The target was a DUF3783 domain-containing protein from Thermococcus.

Target sequence: MKLLLIGFTEEEIERIAKLGYPILPVPEHFRKLTLTEILERTTEDGNLDWTGERFVIMHDLDNEGIKRVIGDVRKLAEGRVIFATTTETNLSWTLEELLEELRREDEYFRAVREAKKQTRGKRGLFLDIGNVK

Starting minibinder sequence: NNRNENRYGGIALIFIEELEEALREVEAHEGLSEEERASFEAELEFLLSLFRQYRGDHPFPFSNEDVEEIEDLLARVYEAIRSR

Here is the predicted structure of the unmutated complex.
């Protein structure tokens, strides 16, 4: 069980550390390592707030643990945080590949929700189904 | 435990289950007005349709804003059910 903290400031990391979960702050120079390689590392100095967004990657938790982490971290966050889990497949991805995919998917969901709000407000111009995969 | 091998990914599965339970409660509750029921069903089904798109072994990202939207909807649903 481990939480990878990407893009957080030192102050934010200190607040999250008080929750008592095993954490690993991830500096910029890990970006080309795979998640498997990163999970074998210990804390290193470096540029910690390098992504512009905040990610929490949860490793080896059950559903109750995932829900607890999300609830605890979001109470401490003062900005947008993207939560995800490690998977059998993404453990072999580099961190930068994973973050790019997470960013793309997050942007997609935001666009779909925004389009739905505008369609609803304009009396259901429903013909735009291109957001369905 | 094969949590990471779920069709929806771990985070999505948690919220899909909660949204599906709320939808069942809305559909079963006879005290809601037709307008309330239709509105809740539309919102719940919209979120379900989004989250069900993610299948397979890729992570499904959730932002704290997504969580807040889900929790707000669920709170509104269950408050309406309790008040009837």
């Amino acid at each position: 069980m481990k939480l990878l903290l990407i893009g957080f400031t030192e102050e934010e990391i200190e607040r999250i550390a008080k929750l008592g979960y095993p954490i690993l702050p991830v500096p910029e120079h890990f970006r080309k390592l795979t998640l498997t390689e990163i999970l074998e590392r210990t804390t290193e100095d470096g540029n910690l707030d390098w992504t512009g967004e905040r990610f929490v990657i949860m490793h080896d938790l059950d559903n109750e643990g995932i829900k607890r982490v999300i609830g605890d971290v979001r109470k401490l966050a003062e900005g947008r945080v993207i939560f995800a889990t490690t998977t059998e497949t993404n453990l072999s991805w580099t961190l930068e590949e994973l973050l790019e995919e997470l960013r793309r998917e997050d942007e997609y969901f935001r666009a779909v929700r925004e389009a739905k709000k505008q369609t609803r407000g304009k009396r259901g111009l429903f013909l735009d189904i291109g957001n369905v995969k | 435990n094969n949590r990471n091998e779920n069709r929806y990914g771990g985070i999505a599965l948690i919220f899909i289950e909660e949204l599906e339970e709320a939808l069942r409660e809305v559909e079963a509750h006879e005290g809601l007005s037709e307008e309330e029921r239709a509105s809740f069903e539309a919102e719940l089904e919209f979120l379900l349709s989004l989250f069900r798109q993610y299948r397979g072994d890729h992570p499904f990202p959730f932002s704290n804003e997504d969580v807040e939207e889900i929790e707000d909807l669920l709170a509104r649903v269950y408050e309406a059910i309790r008040s009837r």

All structures and binding outcomes described here were computed, and none was measured.

## Mutant 1

The first mutant was p.Glu18Asp/p.Glu68Leu. Binder Glu18, in helix 1, formed a salt bridge with target Lys67, while Glu68, in helix 3, only grazed target Arg74. The variant's predicted affinity sank below that of the starting design, which was kept. Asp18 retained the bridge and Leu68 settled against Arg74, but the binder shifted and its Phe46 left target Val112. Either change could have been responsible.

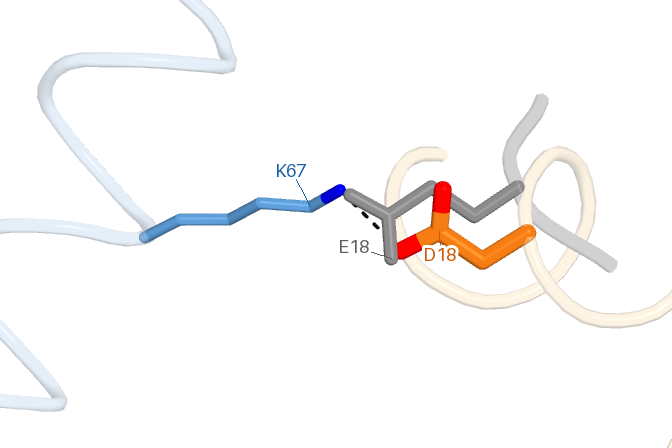
The p.Glu18Asp change beside target Lys67, with the old side chain in gray, the new one in orange and the target in blue. Dashes in these pictures mark polar contacts in a single prediction; some don't hold up in repeat predictions, and the text doesn't count them.

## Mutant 2

In p.Pro61Val/p.Glu68Met, Glu68 was changed along with a loop proline that rested on target Leu102 and Glu105. The variant showed poorer modelled binding and was dropped. Val61 kept both partners and added target Asp106, while Met68, like the glutamate, hardly reached Arg74. Binder Tyr54 stopped leaning on Glu105, so the loop may have been disturbed.

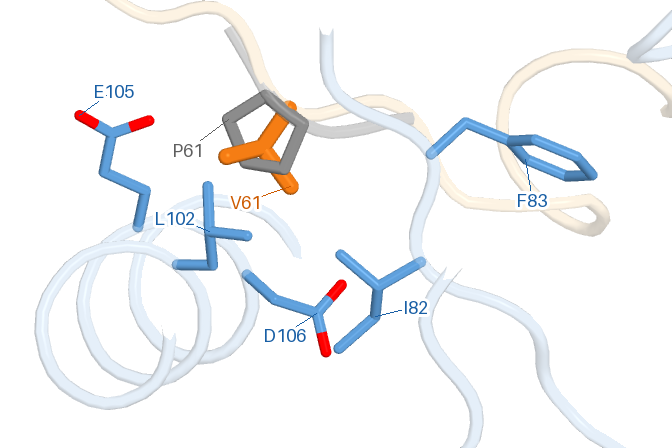
The p.Pro61Val change among target Ile82, Phe83, Leu102, Glu105 and Asp106.

## Mutant 3

The change p.Glu69Lys reversed the charge of a helix 3 residue that paired with target Arg113. Relative to the starting design, it made a poorer predicted binder, so Glu69 stayed. The lysine still lay against Arg113, and trading a salt bridge for neighbouring positive charges was the likely cost.

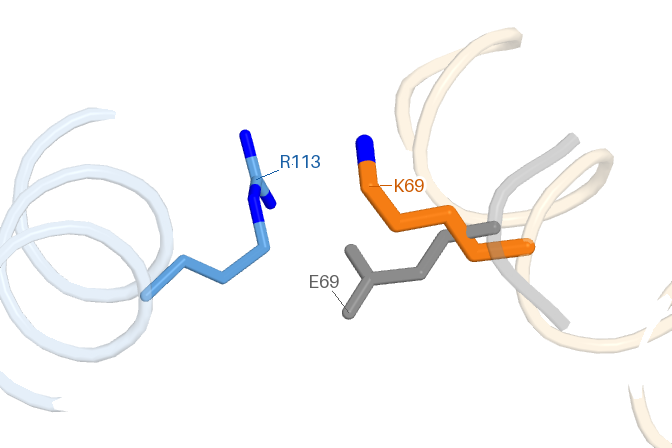
The p.Glu69Lys change beside target Arg113.

## Mutant 4

Next, p.Glu5Gln/p.Ser63Tyr altered two loop residues: Glu5 had no lasting contact, and Ser63 hydrogen-bonded to target Arg80. The pair weakened computed affinity and was discarded. Gln5 remained free, while Tyr63 lay across target Arg80, Ile82 and Asp106, hydrogen-bonding to the last. However, the binder moved and gave up contacts with target Thr89, Leu102 and Val112, perhaps to accommodate the ring.

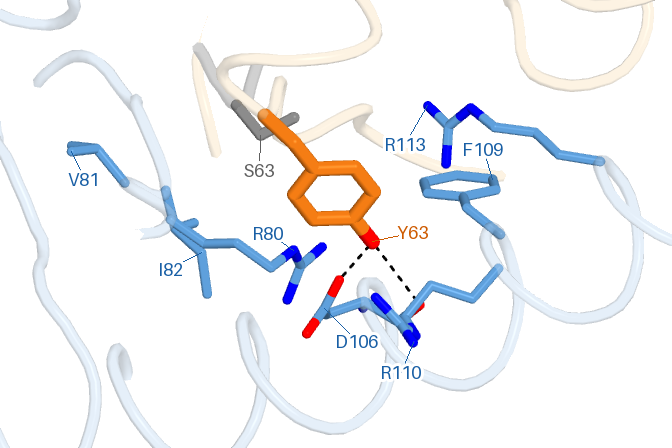
The p.Ser63Tyr change with target residues including Arg80, Ile82 and Asp106.

## Mutant 5

The change p.Val67Pro replaced a helix 3 valine that sat against target Ile70 and Arg74. Predicted affinity fell far below that of the starting design, which remained the best so far. The complex could not be modelled with confidence, leaving no new contacts to interpret. Proline lacks the amide hydrogen used in helical hydrogen bonds and probably distorted this part of the helix.

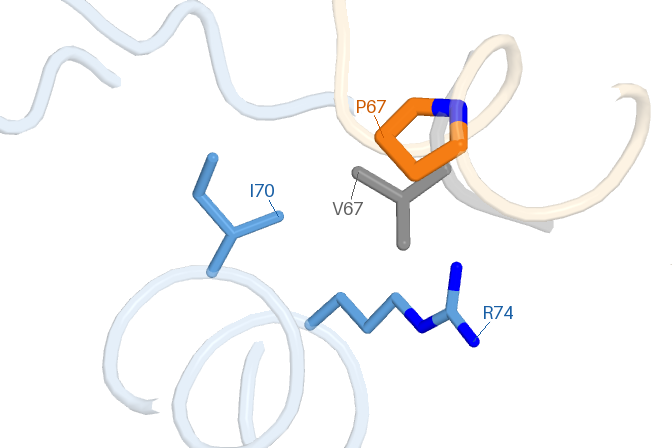
The p.Val67Pro change beside target Ile70 and Arg74.

## Mutant 6

With p.Pro61Asn, the loop proline lying on target Leu102 and Glu105 was changed alone. The variant showed poorer predicted binding and was not kept. Asn61 touched target Ile82 and hydrogen-bonded to Glu105 and the Leu102 backbone, and binder Glu68 gained a salt bridge to target Arg74. These polar contacts apparently could not make up for proline's rigidity and nonpolar ring.

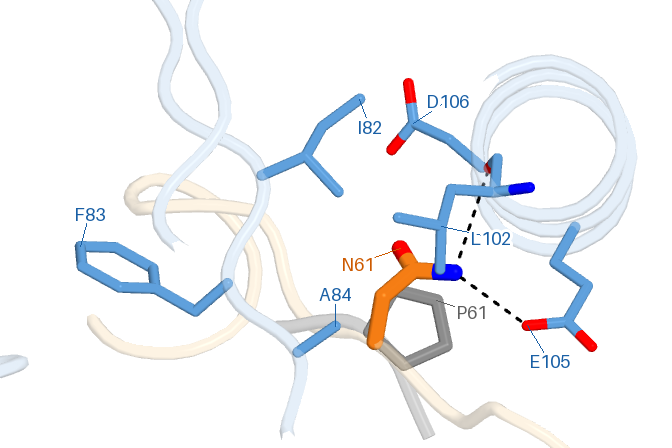
The p.Pro61Asn change with target residues including Ile82, Leu102 and Glu105.

## Mutant 7

The change p.Arg3Pro lay in the binder's N-terminal loop, where Arg3 had no persistent partner. Relative to the starting design, it made a roughly equivalent binder in the predictions and was not adopted. Pro3 was also unengaged, which fitted the outcome, although binder Asp57 lost its hydrogen bond to target Thr89.

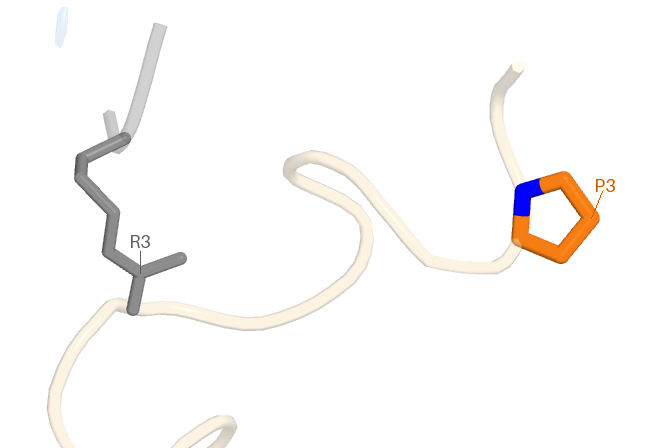
The p.Arg3Pro change, with the old binder laid onto the new pose and no target residue near enough to draw.

## Mutant 8

In p.Val67Ala, the helix 3 side chain facing target Ile70 and Arg74 was cut to a methyl group. This greatly improved predicted affinity, and the mutant became the best design so far. Ala67 only brushed those two residues, and the binder repositioned. Its Asn6 and Arg7 made backbone hydrogen bonds to target Thr87 and Asn90, respectively, and Arg7 lay on target Trp93, while a few contacts elsewhere lapsed. Alanine suits a helix better than branched valine and much better than proline, and its small size may also have let the binder seat more comfortably.

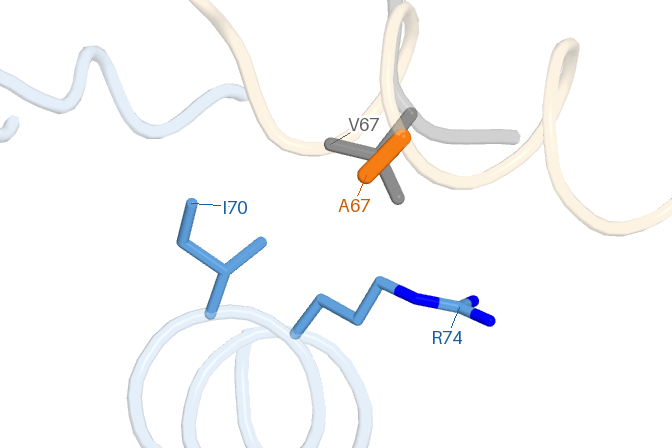
The p.Val67Ala change beside target Ile70 and Arg74.

## Mutant 9

On the Ala67 background came p.Asn6Tyr/p.Leu50Trp. The backbone of loop residue Asn6 bonded to target Thr87, and Leu50, in helix 2, now touched target Arg113. The variant's computed affinity dropped below that of the best design so far, and it was set aside. Trp50 covered target Tyr108, Phe109 and Val112, but the pose moved, Tyr6 found no partner, and binder Arg7 let go of target Asn90, Trp93 and Glu101. Those losses may have outweighed the new packing.

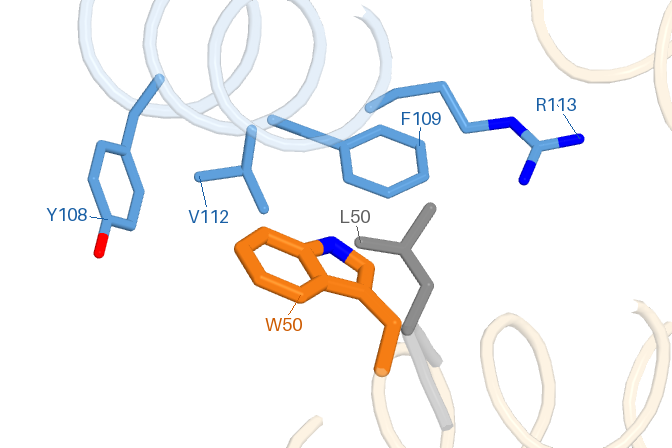
The p.Leu50Trp change among target Tyr108, Phe109, Val112 and Arg113.

## Mutant 10

The pair p.Phe60Ala/p.Pro61Ile changed adjacent loop residues, with Phe60 resting on target Phe109 and Pro61 on target Leu102, Glu105 and Asp106. The variant showed far poorer modelled binding and was rejected. Ala60 scarcely reached target Phe83 and Ala84, whereas Ile61 kept the proline's partners and added target Ile82 and Phe109. Removing an aromatic contact and a backbone restraint together probably undermined the loop.

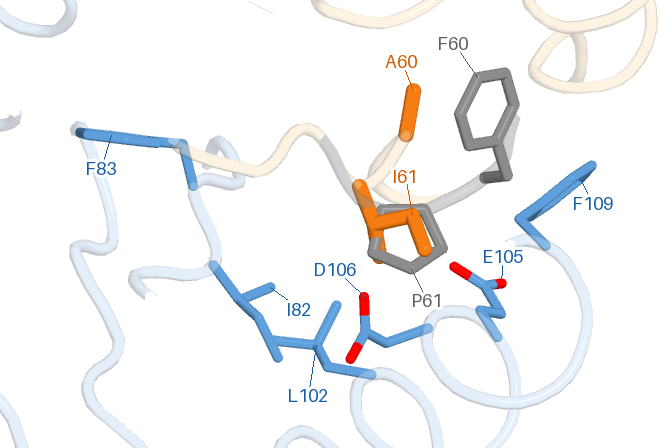
The p.Phe60Ala/p.Pro61Ile changes with target residues including Ile82, Leu102, Glu105 and Phe109.

## Mutant 11

Both changes in p.Asn1Ser/p.Glu5Arg fell in the N-terminal loop, where Asn1 was free and Glu5 just skimmed target Thr89. Relative to the best design so far, they made a poorer predicted binder and were left behind. Neither new residue held the target, so any effect was presumably indirect. The bonds from binder Asn6 and Arg7 to target Thr87, Asn90 and Glu101 disappeared, although other contacts formed.

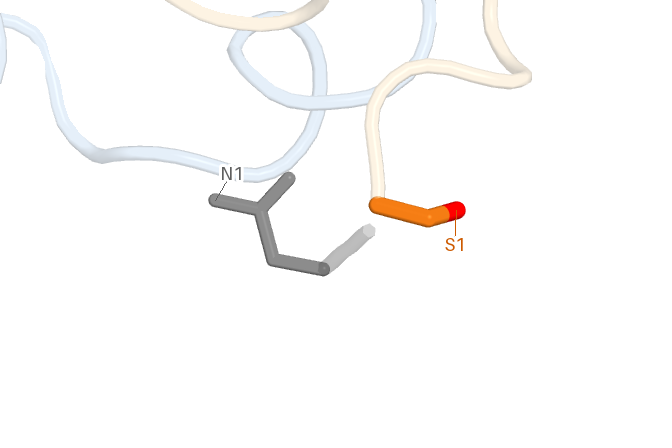
The p.Asn1Ser change, with the old binder superposed on the new pose and no target residue within drawing range.

## Mutant 12

In p.Glu5Lys/p.Arg7Glu, two charges in that loop were reversed. Glu5 brushed target Thr89, while Arg7 engaged target Asn90 and Trp93 and bridged to Glu101, close to the like charge of target Arg104. The swap weakened predicted affinity and was not retained. Neither new residue made a lasting contact, and binder Tyr8 lost its hold on target Thr85 and Leu98. Repulsion between Glu7 and Glu101 may have helped release the segment.

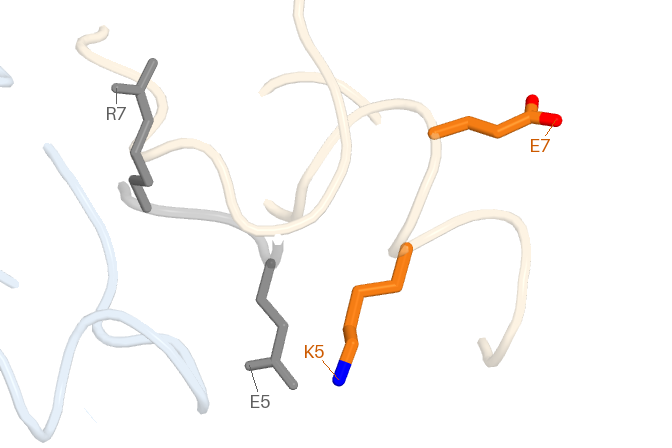
The p.Glu5Lys/p.Arg7Glu changes, with the old binder laid onto the new pose and no target residue close enough to show.

## Mutant 13

The pair p.His58Arg/p.Asp66Glu replaced a loop histidine that hardly reached target Glu105 and a helix 3 aspartate bridged to target Arg113. Predicted affinity rose above that of the best design so far, and both changes were carried forward. Arg58 lay along Glu105 and formed a salt bridge with it. Glu66 kept the Arg113 bridge and touched target Phe109, though it approached the like charge of target Asp106. The binder shifted, trading N-terminal contacts for packing on target Met58, Tyr108 and Val112. The new salt bridge was a plausible contributor, but it was not tested alone.

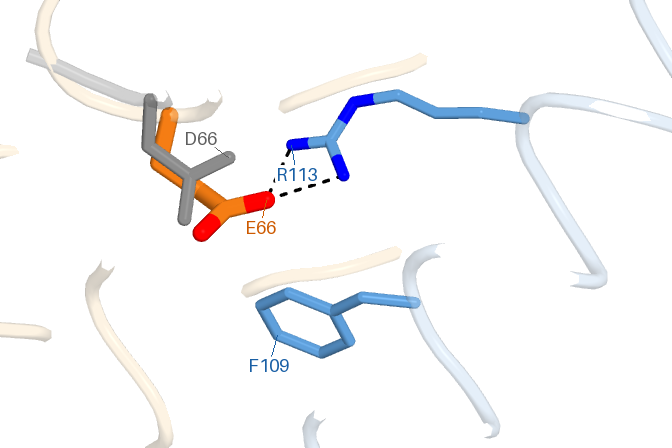
The p.Asp66Glu change beside target Phe109 and Arg113.

## Mutant 14

Next came p.Leu50Met/p.Pro61Gln. In helix 2, Leu50 now sat on target Tyr108 and Phe109, and in the loop, Pro61 met target Glu105, Asp106 and Phe109. The variant showed much poorer computed binding and was dropped. Met50 kept only Phe109, while Gln61 left that ring and reached target Ile82 and Leu102. Binder Phe51 and Gln53 also lost their packing on Phe109 and Tyr108, respectively, suggesting that thinner coverage of this aromatic patch was costly.

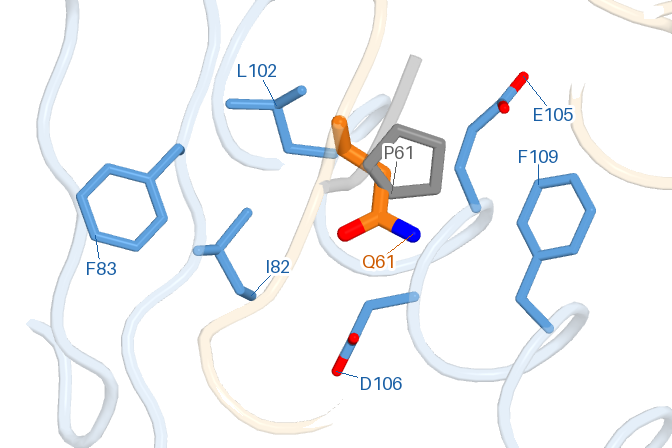
The p.Pro61Gln change with target residues including Ile82, Leu102, Glu105, Asp106 and Phe109.

## Mutant 15

In p.Gly10Pro/p.Glu66Asp, a helix 1 glycine with no steady partner became proline, and Glu66, lying on target Phe109 and Arg113 near Asp106, reverted to aspartate. Relative to the best design so far, this made a better predicted binder, which took its place. Pro10 rested on target Thr85, Asp66 kept Phe109 and the Arg113 bridge without crowding Asp106, and binder Phe46 also reached Arg113. Added packing, a stiffer backbone early in helix 1 or reduced repulsion could each have helped.

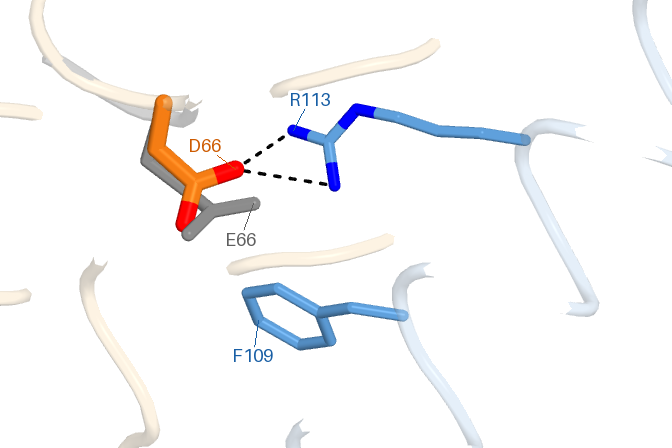
The p.Glu66Asp change beside target Phe109 and Arg113.

## Mutant 16

The pair p.Leu50Gln/p.Arg58Lys changed the helix 2 leucine on target Tyr108 and Phe109 and the loop arginine paired with target Glu105. It weakened modelled affinity, and neither change was kept. Lys58 preserved the salt bridge without the packing, Gln50 touched only Phe109, and binder Gln53 lost Tyr108 altogether. Polar glutamine probably suited the aromatic patch less well, and charge alone may not have replaced arginine's broader contact.

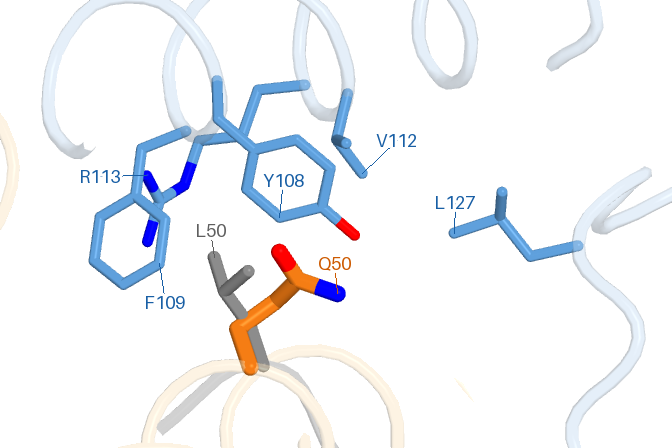
The p.Leu50Gln change with target residues including Tyr108, Phe109 and Val112.

## Mutant 17

With p.Phe46Tyr/p.Arg58Tyr, tyrosines replaced a helix 2 phenylalanine lying on target Val112, Arg113 and Lys116 and the arginine bridged to target Glu105. The variant's predicted affinity sank far below that of the best design so far, which stood. Tyr46 kept only Lys116, Tyr58 held nothing steadily, and binder Gln53 and Tyr54 lost their hydrogen bonds to target Tyr108 and Glu105, respectively. Both changes may have loosened the grip along this helical face.

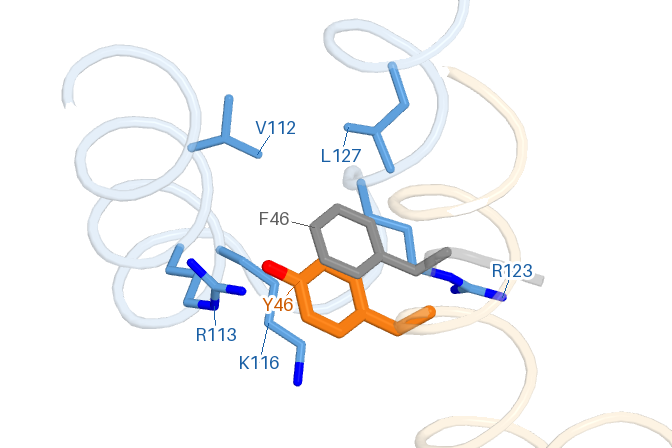
The p.Phe46Tyr change with target residues including Val112, Arg113 and Lys116.

## Mutant 18

In p.Glu35Ser/p.Asn64Trp, the helix 2 glutamate had no stable contact, whereas Asn64, in helix 3, lay against target Arg80 and hydrogen-bonded to the backbone of target Gly79 and Val81. The variant showed far poorer predicted binding and was discarded. Ser35 stayed unengaged. Trp64 leaned on target Arg74 and kept the main-chain bond to Val81, but the asparagine's side-chain hydrogen bonds were gone, which was the likeliest cause.

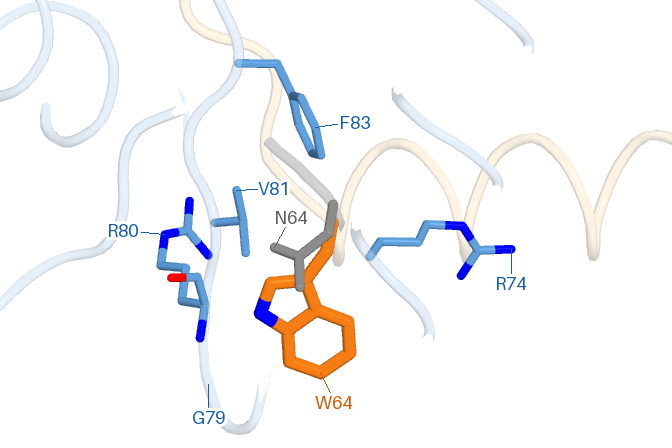
The p.Asn64Trp change with target residues including Arg74, Gly79, Arg80 and Val81.

## The resulting design and the target's preferences

The best design overall was mutant 15, which differed from the start by p.Gly10Pro/p.His58Arg/p.Val67Ala. It was predicted to bind far better than the starting design, with a confidently modelled interface.

Final sequence: NNRNENRYGPIALIFIEELEEALREVEAHEGLSEEERASFEAELEFLLSLFRQYRGDRPFPFSNEDAEEIEDLLARVYEAIRSR

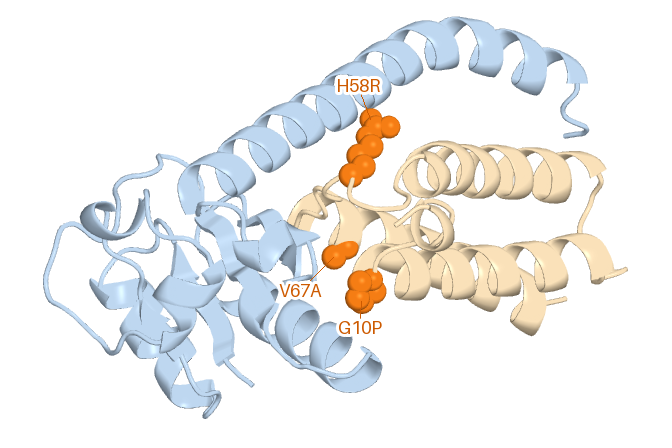
The whole final complex, with the target in pale blue, the binder in pale orange and the side chains that differ from the start as orange spheres.

The predictions favored a binder that gripped both the target's strand at Val81 to Thr85 and its helical face from Leu102 to Lys116. On the strand, binder Phe62 and Asn64 paired with the backbone, the Asn64 amide added hydrogen bonds, and Pro10 and Ile11 supplied nonpolar packing. On the helical face, the preferred arrangement had hydrophobic Phe46, Leu50, Phe51 and Phe60 covering target Tyr108, Phe109 and Val112, beside a rigid Pro61. Complementary charges surrounded this core: binder Arg58 met target Glu105, while binder Glu18, Glu65 and Glu71 met target Lys67, Arg80 and Arg74, and binder Asp66 and Glu69 shared target Arg113. Small, helix-friendly alanine at binder position 67 gave the only predicted gain traced to a single change.

The predictions argued directly against proline at binder position 67, lysine at 69 and asparagine at 61. Every other mutant replacing Phe46, Leu50, Phe60, Pro61, Asn64 or the acquired Arg58 also fared worse, though each carried two changes. Bulkier side chains often gained local contacts while others were lost, so the predictions favored preserving the fit across the whole interface.